# Nanobody mutations against a gamma-glutamylcyclotransferase AIG2-like domain

The target, a gamma-glutamylcyclotransferase AIG2-like domain-containing protein from Gammaproteobacteria: MTTHIVAVYGTLREGLNNHKLIAGCKRIGLGWLTGFRMYNLGDFPGIIPTHDESGRVRVEWYDVSGEILEELDRLEGFNPESLKTSLFTRKRVFSPYGQGWIYIYNQPLSSAPYMEAGDWERFTREDKESKQTSNTFRQQEMHHCEQAMPA

The starting nanobody (VHH): QVQLQESGGGLVQAGGSLRLSCAASGRTSSIIGMGWFRQAPGKEREFVATIYFILGSTYYTDSVKGRFTISRDNAKNTVYLQMNSLKPDDTAVYYCAALTEFTNDLANEEYYDYWGQGTQVTVSS

Folding the sequences together gives this model.
């Protein structure tokens, strides 16, 4: 059975809302990748490669089946037949386990804030703690369903 | 807690060889790679070589390629640095270091979680 190595840095990370797509897959490592900058796109992050190897992103590495990789492509809005319109594209990245994949944001950044720490799980956890403190006296809001929560 | 112990340093004439060893002890199951840095007098500590354990992939700074070889003994949690064709510029304190997480920036000391105390290598002209 052919498997693929994937670095995940956003909503697919353990403890976050899309992790269930890969929860049955083998996590083979943790680490950092330099040469990328992470941006806050609201409900999910995106990364952009840098020319000068500046920036870093916190990643979890998973060993996924071809079927799971296709599901990840759908989540990330990657369409190999139409790269320009893809929300994310896949790029090869080095890992100590061989070549892997990482999803690169493929739309304009506009004014998305740069995340210097490069760690979406940490940001999400700290943001929840901050909002939990301010939400002490607010009623629960109805949530709109999100179509996709990539990266 | 992991402890790293270097050995094998000493005095050697230019053109000679030395083999450094680094033994890891303690809670070693989290280590995924080990490597060597060196610090010459009055200089910053610099990367020499690292080996990742899973595939045995090796990485070297340019000035030692072809002369130094890093290897691992799986049975002993020990990593070796075979240093051939030694030059006076190789004179330094050599430090063993260990990784518990992978990085694509192996020359950066901040990614190594454990360090040995160092062993002196002196290459006479």
């Amino acid at each position: 059975m052919t498997t693929h190595i994937v670095a995940v840095y956003g909503t697919l990370r353990e403890g976050l809302n899309n992790h269930k797509l890969i929860a049955g897959c083998k996590r083979i490592g943790l680490g950092w990748l330099t040469g990328f900058r992470m941006y806050n796109l609201g409900d999910f992050p995106g990364i952009i490669p840098t020319h000068d190897e500046s920036g870093r992103v916190r990643v979890e590495w998973y060993d996924v089946s071809g079927e799971i990789l296709e599901e990840l492509d759908r989540l990330e809005g990657f369409n190999p037949e139409s790269l320009k319109t893809s929300l994310f594209t896949r790029k090869r990245v080095f890992s100590p386990y061989g070549q892997g994949w990482i999803y690169i944001y493929n739309q304009p950044l506009s004014s998305a804030p740069y995340m210097e720490a490069g760690d979406w799980e940490r940001f999400t956890r700290e943001d929840k703690e901050s909002k939990q403190t301010s939400n002490t006296f607010r009623q629960q809001e109805m949530h709109h369903c999100e179509q996709a929560m990539p990266a | 807690q992991v402890q790293l112990q270097e050995s094998g340093g000493g005095l050697v004439q230019a053109g000679g060889s030395l083999r450094l060893s680094c033994a890891a002890s303690g809670r070693t199951s989290s280590i995924i790679g080990m490597g060597w840095f060196r610090q010459a007098p009055g200089k910053e500590r610099e990367f020499v070589a690292t080996i990742y354990f899973i595939l045995g992939s090796t990485y070297y700074t340019d000035s030692v390629k072809g002369r130094f070889t890093i290897s691992r003994d799986n049975a002993k949690n020990t990593v070796y640095l075979q240093m051939n064709s030694l030059k006076p510029d190789d004179t330094a304190v050599y430090y063993c270091a260990a990784l518990t997480e992978f990085t694509n920036d192996l020359a950066n000391e901040e990614y190594y979680d454990y360090w040995g105390q160092g062993t002196q290598v002196t290459v006479s002209s």

The site comprises target strand residues L30 to T34, R56, R58 and W61, plus a loop bearing F94, P96, Y97 and G98. The nanobody's CDR2 faces that loop, while CDR3 runs along the strands. Numbering is sequential along each chain and follows no antibody scheme.

All structures and binding effects here are computed predictions, not laboratory measurements. Each mutant is built on the baseline, the best design so far, and compared with it.

## D105Q

In CDR3, D105 rests against target T34. If the binder takes on D105Q, its engagement with the target is predicted to be severely impaired. No reliable pose emerges, and the baseline stays. Glutamine is longer and uncharged, and either difference could matter.

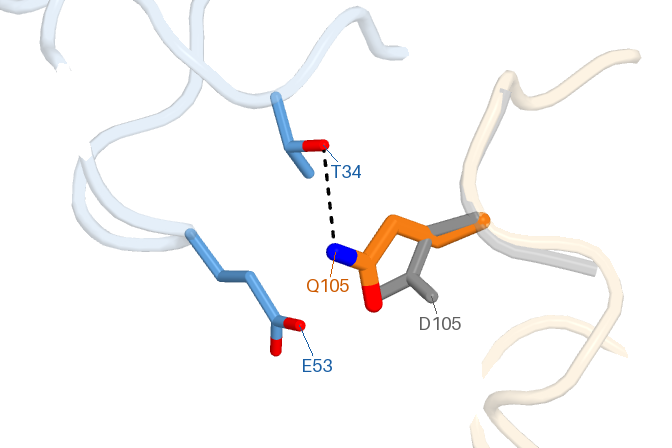
D105Q with target T34 and E53, showing the old side chain in gray, the new one in orange and target residues in blue. These views use one predicted model apiece and draw its polar contacts as dashes; the text follows the consensus of the predictions, so the two can differ.

## Y52V

Y52 in CDR2 lies against target P96. This mutation seems not to matter for predicted binding and is not kept. Valine makes no steady contact, while binder Y111 picks up target T34. The ring's contact with the loop therefore looks dispensable here.

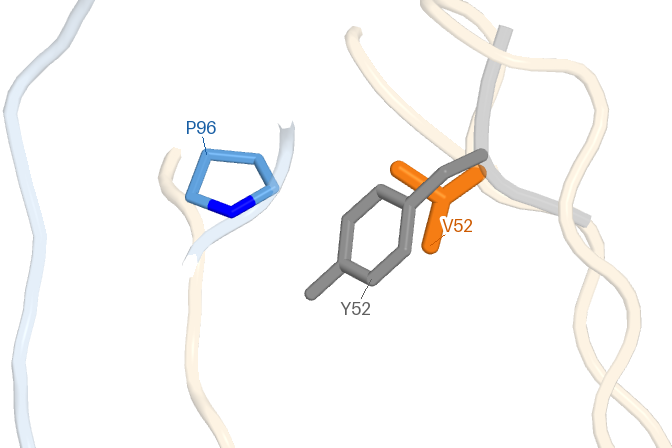
Y52V with target P96.

## Y59V and E101W

CDR2's Y59 touches target F94, and CDR3's E101 packs against target L30 and forms a salt bridge with R58. The double mutant is modelled as a far worse binder than the baseline and is discarded. It has no dependable pose. Replacing the paired charge with a bulky ring is a plausible cause, but Y59V may contribute.

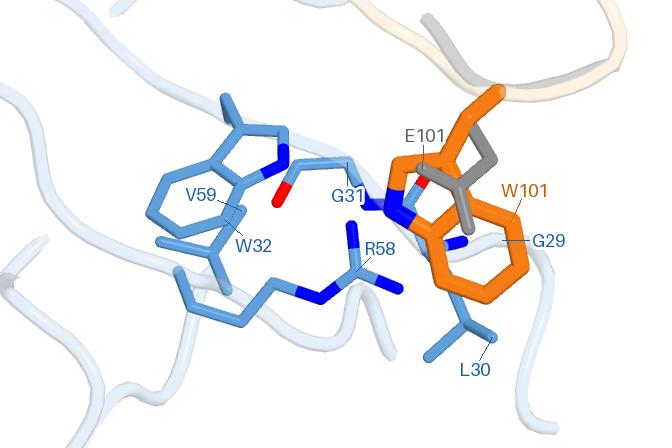
E101W, laid onto the baseline's pose, with target G29 to W32, R58 and V59.

## I54P

I54 in CDR2 contacts target Y97. With proline here, engagement is predicted to be enhanced, and the mutant becomes the baseline. P54 touches both target P96 and Y97, and binder N104 adds packing against target T34. Proline's compact ring may suit this surface while also restricting the CDR2 backbone.

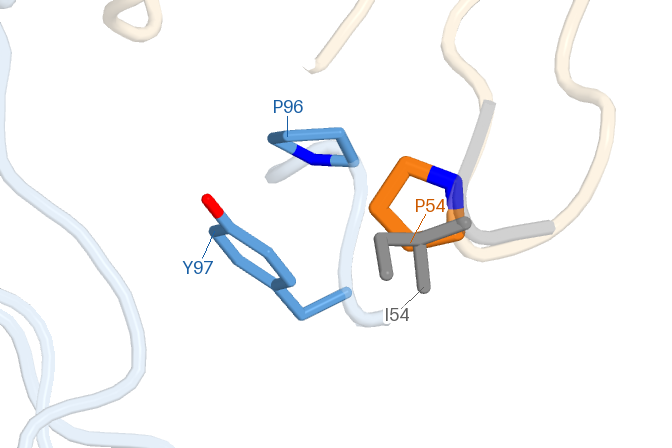
I54P with target P96 and Y97.

## E101P

Binder E101 still meets target L30 and pairs with R58. Proline seems to hurt predicted binding badly and is rejected. P101 only grazes target L30, G31 and R58. Binder I32 gains contact with target P96 and Y97, while binder L55 loses P96. The missing salt bridge probably matters, although proline could also distort CDR3.

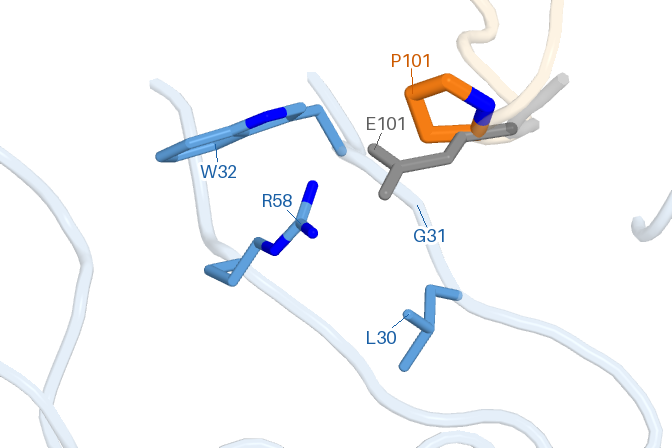
E101P with target L30, G31, W32 and R58.

## P54L

Binder P54 sits against target P96 and Y97. The leucine mutant is computed to bind worse than the baseline, so proline stays. L54 reaches only Y97, as the original isoleucine does. Hydrophobicity alone apparently cannot replace proline's shape or rigidity.

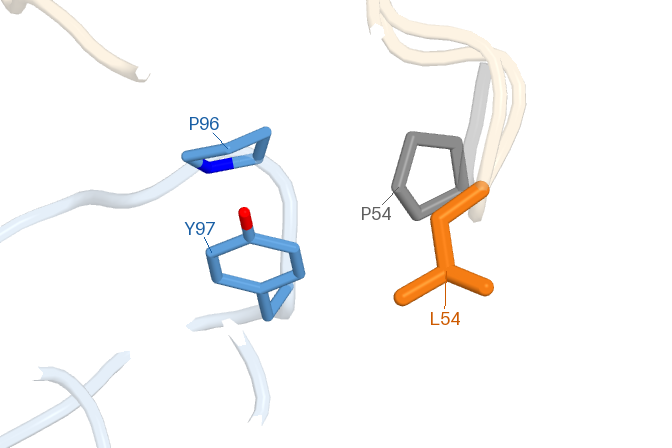
P54L with target P96 and Y97.

## Y111I

Y111 in CDR3 packs against target W32 and hydrogen-bonds to R56. Isoleucine is expected to impair engagement greatly and is not adopted. I111 finds no lasting contact, and binder P54 loses target P96. A short, branched side chain probably cannot cover the tryptophan as an aromatic ring does.

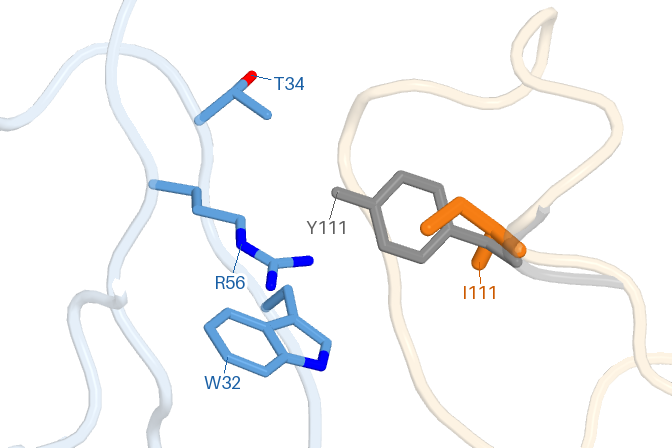
Y111I with target W32, T34 and R56.

## L55I and Y59R

In this baseline, CDR2's L55 touches target P96 and Y97, while binder Y59 has no steady partner. Together the mutations seem to leave predicted binding about the same, and neither is kept. I55 retains only Y97, and R59 makes no consistent contact. Binder Y111 gains target T34 and binder P54 loses target P96, which suggests that this edge of the interface tolerates some rearrangement.

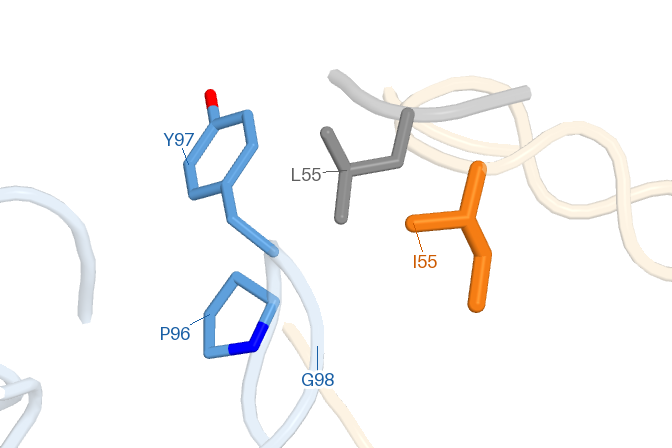
L55I with target P96, Y97 and G98.

## Y52R and L55I

Binder Y52 contacts target P96, and binder L55 contacts both P96 and Y97. This mutant is modelled as a worse binder, so the baseline holds.

R52 moves to target F94, and I55 barely brushes the loop. Binder F102 and Y111 gain target F94 and T34, respectively, but binder P54, E101 and N104 lose their packing on target P96, L30 and T34. Since L55I is tolerated alongside Y59R, suspicion falls on the long, charged arginine beside a largely nonpolar loop.

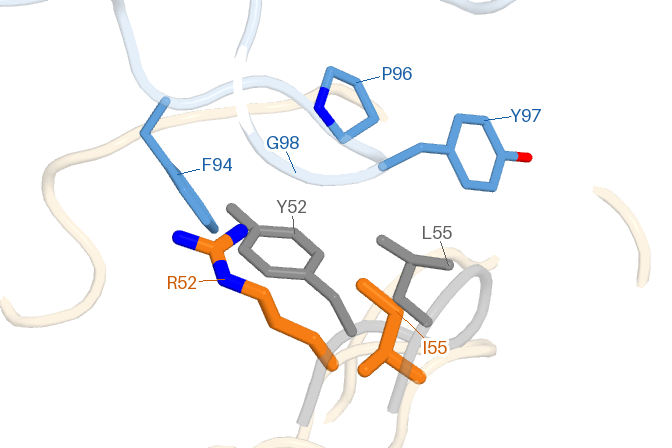
L55I and Y52R with target F94, P96, Y97 and G98.

## Y52R and D105A

Binder Y52 and D105 lie against target P96 and T34, respectively. With both replaced, engagement is predicted to be impaired, and the pair is dropped.

R52 again shifts to target F94, and A105 hardly reaches T34. Binder F102 and Y111 make the same gains as before, while binder P54 and L55 lose target P96 and binder N104 loses its packing on T34. The recurring pattern points to Y52R, though it is never tested alone.

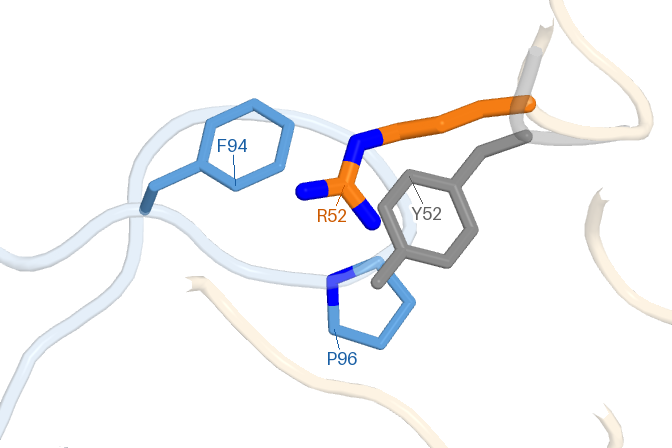
Y52R with target F94 and P96.

## P54R

Binder P54 spans target P96 and Y97. Arginine seems to hurt predicted binding and is not retained. Like leucine and isoleucine, it touches only Y97. Charged and nonpolar alternatives both trail proline, suggesting that its geometry is what counts.

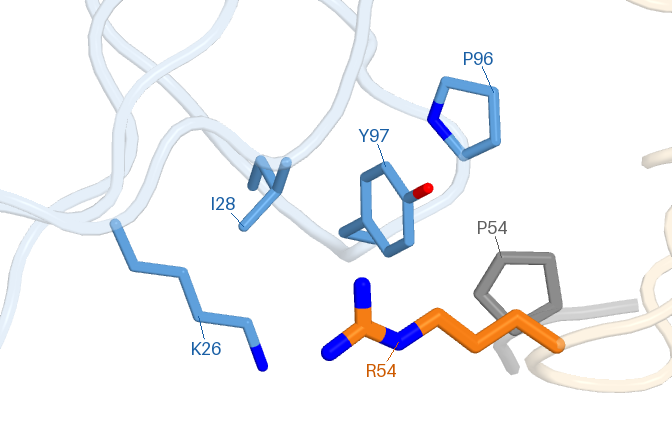
P54R with target K26, I28, P96 and Y97.

## E110W

CDR3's E110 forms a salt bridge with target R56. The tryptophan mutant is computed to be about as good a binder as the baseline, which stays in place. W110 packs against target W32 and R56, while binder Y111 loses its hydrogen bond to R56. Either the new packing offsets the lost polar contacts, or they contribute little.

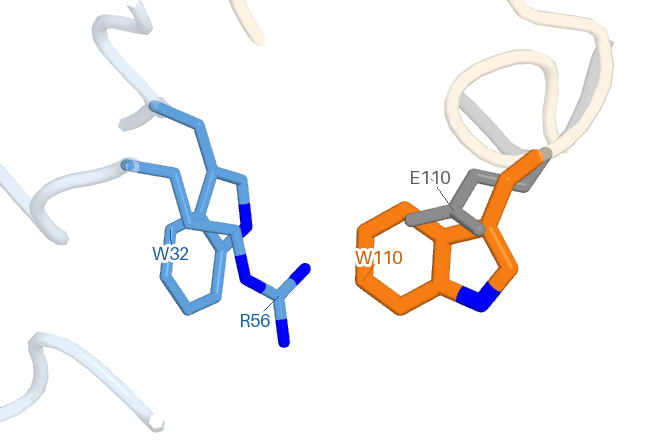
E110W with target W32 and R56.

## I32V and Y111R

Binder I32, in CDR1, only grazes target Y97, while binder Y111 engages target W32 and R56. These mutations are predicted to impair engagement severely and are rejected. The model settles on no trustworthy pose. Removing the ring and placing a positive charge near R56 is a likely explanation, consistent with Y111I, but I32V cannot be excluded.

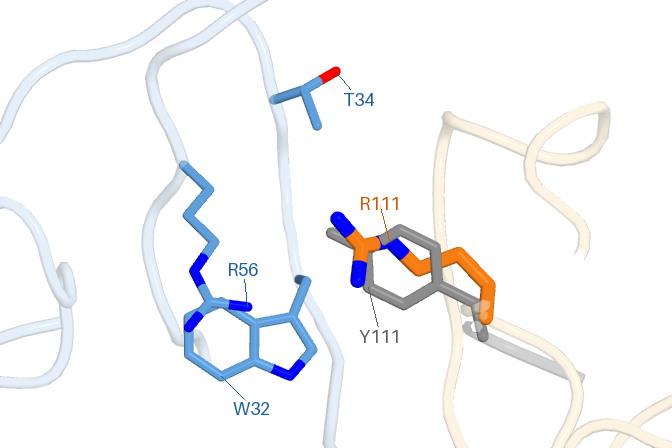
Y111R with target W32, T34 and R56.

## E101R and F102S

Binder E101 contacts target L30 and R58. Its neighbor F102 makes backbone-to-backbone hydrogen bonds with target L30 and W32 and packs against L33, W61, S95 and P96. The pair seems to hurt predicted binding greatly, leaving the baseline unchanged. No credible pose is found. R101 would turn the attraction to R58 into repulsion, and serine's separate effect is unknown.

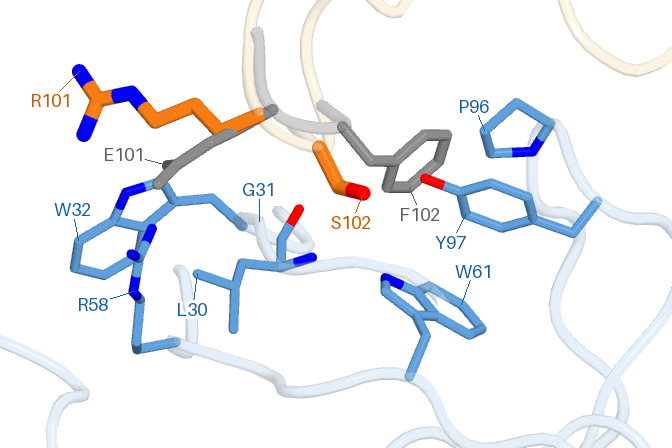
F102S and E101R, laid onto the baseline's pose, with target L30, G31, W32, R58, W61, P96 and Y97.

## Y52F and Y111F

Binder Y52 touches target P96, and binder Y111 packs against target W32 and hydrogen-bonds to R56. The double mutant is modelled as a better binder and becomes the baseline.

F52 keeps P96, and F111 contacts W32 and T34 without the bond to R56. Binder N104 loses its packing on target T34. Both mutations keep the ring and remove a hydroxyl, which may lower the cost of shedding water on binding. Neither can be credited individually.

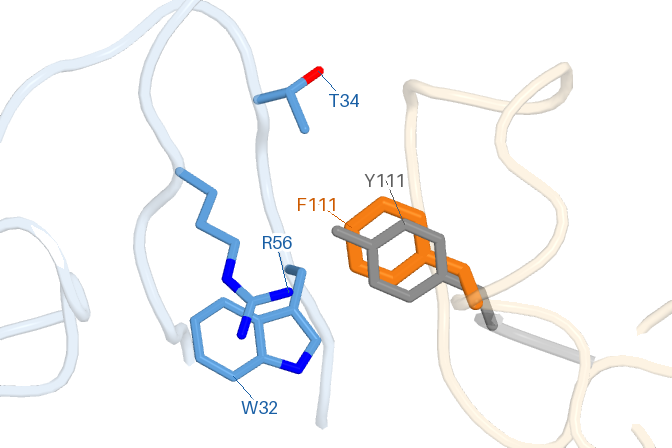
Y111F with target W32, T34 and R56.

## F102T

Binder F102 pairs its backbone with target L30 and W32, and its ring now touches L33, W61, F94, S95 and P96. With threonine here, engagement is predicted to be greatly enhanced, and this mutant becomes the baseline.

T102 preserves the backbone pairing, adds hydrogen bonds to target W61 and the L30 backbone, and packs against P96 and Y97. Binder N104 gains target F94, while binder P54 and L55 lose target P96. Threonine probably satisfies polar groups that phenylalanine cannot, and its branched shape suits an extended backbone. Serine also has a hydroxyl, but it lacks the methyl group and is tested only with E101R.

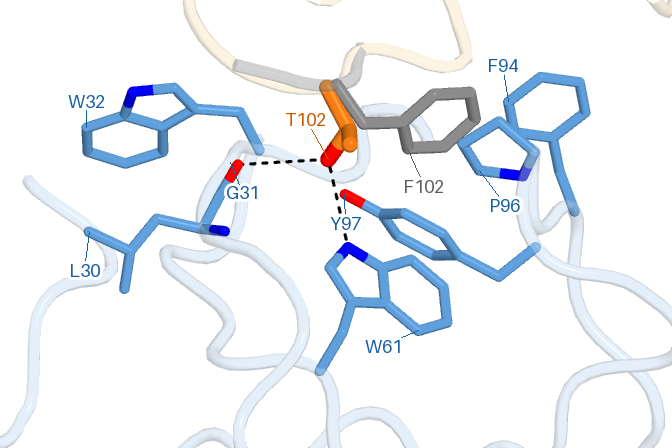
F102T with target L30, G31, W32, W61, F94, P96 and Y97.

## The resulting design

The best design carries Y52F, I54P, F102T and Y111F. It is predicted to bind far better than the starting nanobody, with a confidently modelled interface.

Its sequence: QVQLQESGGGLVQAGGSLRLSCAASGRTSSIIGMGWFRQAPGKEREFVATIFFPLGSTYYTDSVKGRFTISRDNAKNTVYLQMNSLKPDDTAVYYCAALTETTNDLANEEFYDYWGQGTQVTVSS

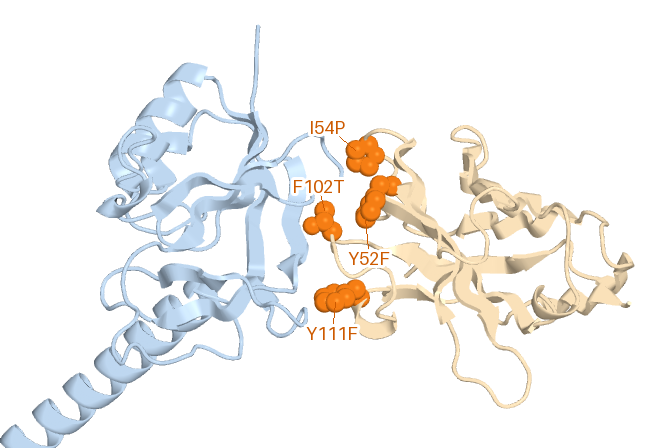
The final complex, with the target in pale blue, the binder in pale orange and side chains that differ from the start as orange spheres.

## What this target wants

The predictions favor a CDR3 anchored on the target strand from L30 to T34. At binder position 102 they prefer threonine, which combines backbone pairing with extra hydrogen bonds to target L30 and W61. They favor glutamate at 101 opposite target R58, and an aromatic ring at 111 against target W32, with no apparent need for a hydroxyl. Binder N104, never mutated, hydrogen-bonds to target T34, and D105 is best left beside it.

Against the target loop from F94 to Y97, the predictions favor proline at binder position 54 and an uncharged residue at 52, with phenylalanine in the best design. Positions 55, 59 and 110 appear more forgiving.

The changes to avoid, by these predictions, are losing the acid at 101 or the ring at 111, glutamine at 105, leucine or arginine at 54, and probably arginine at 52.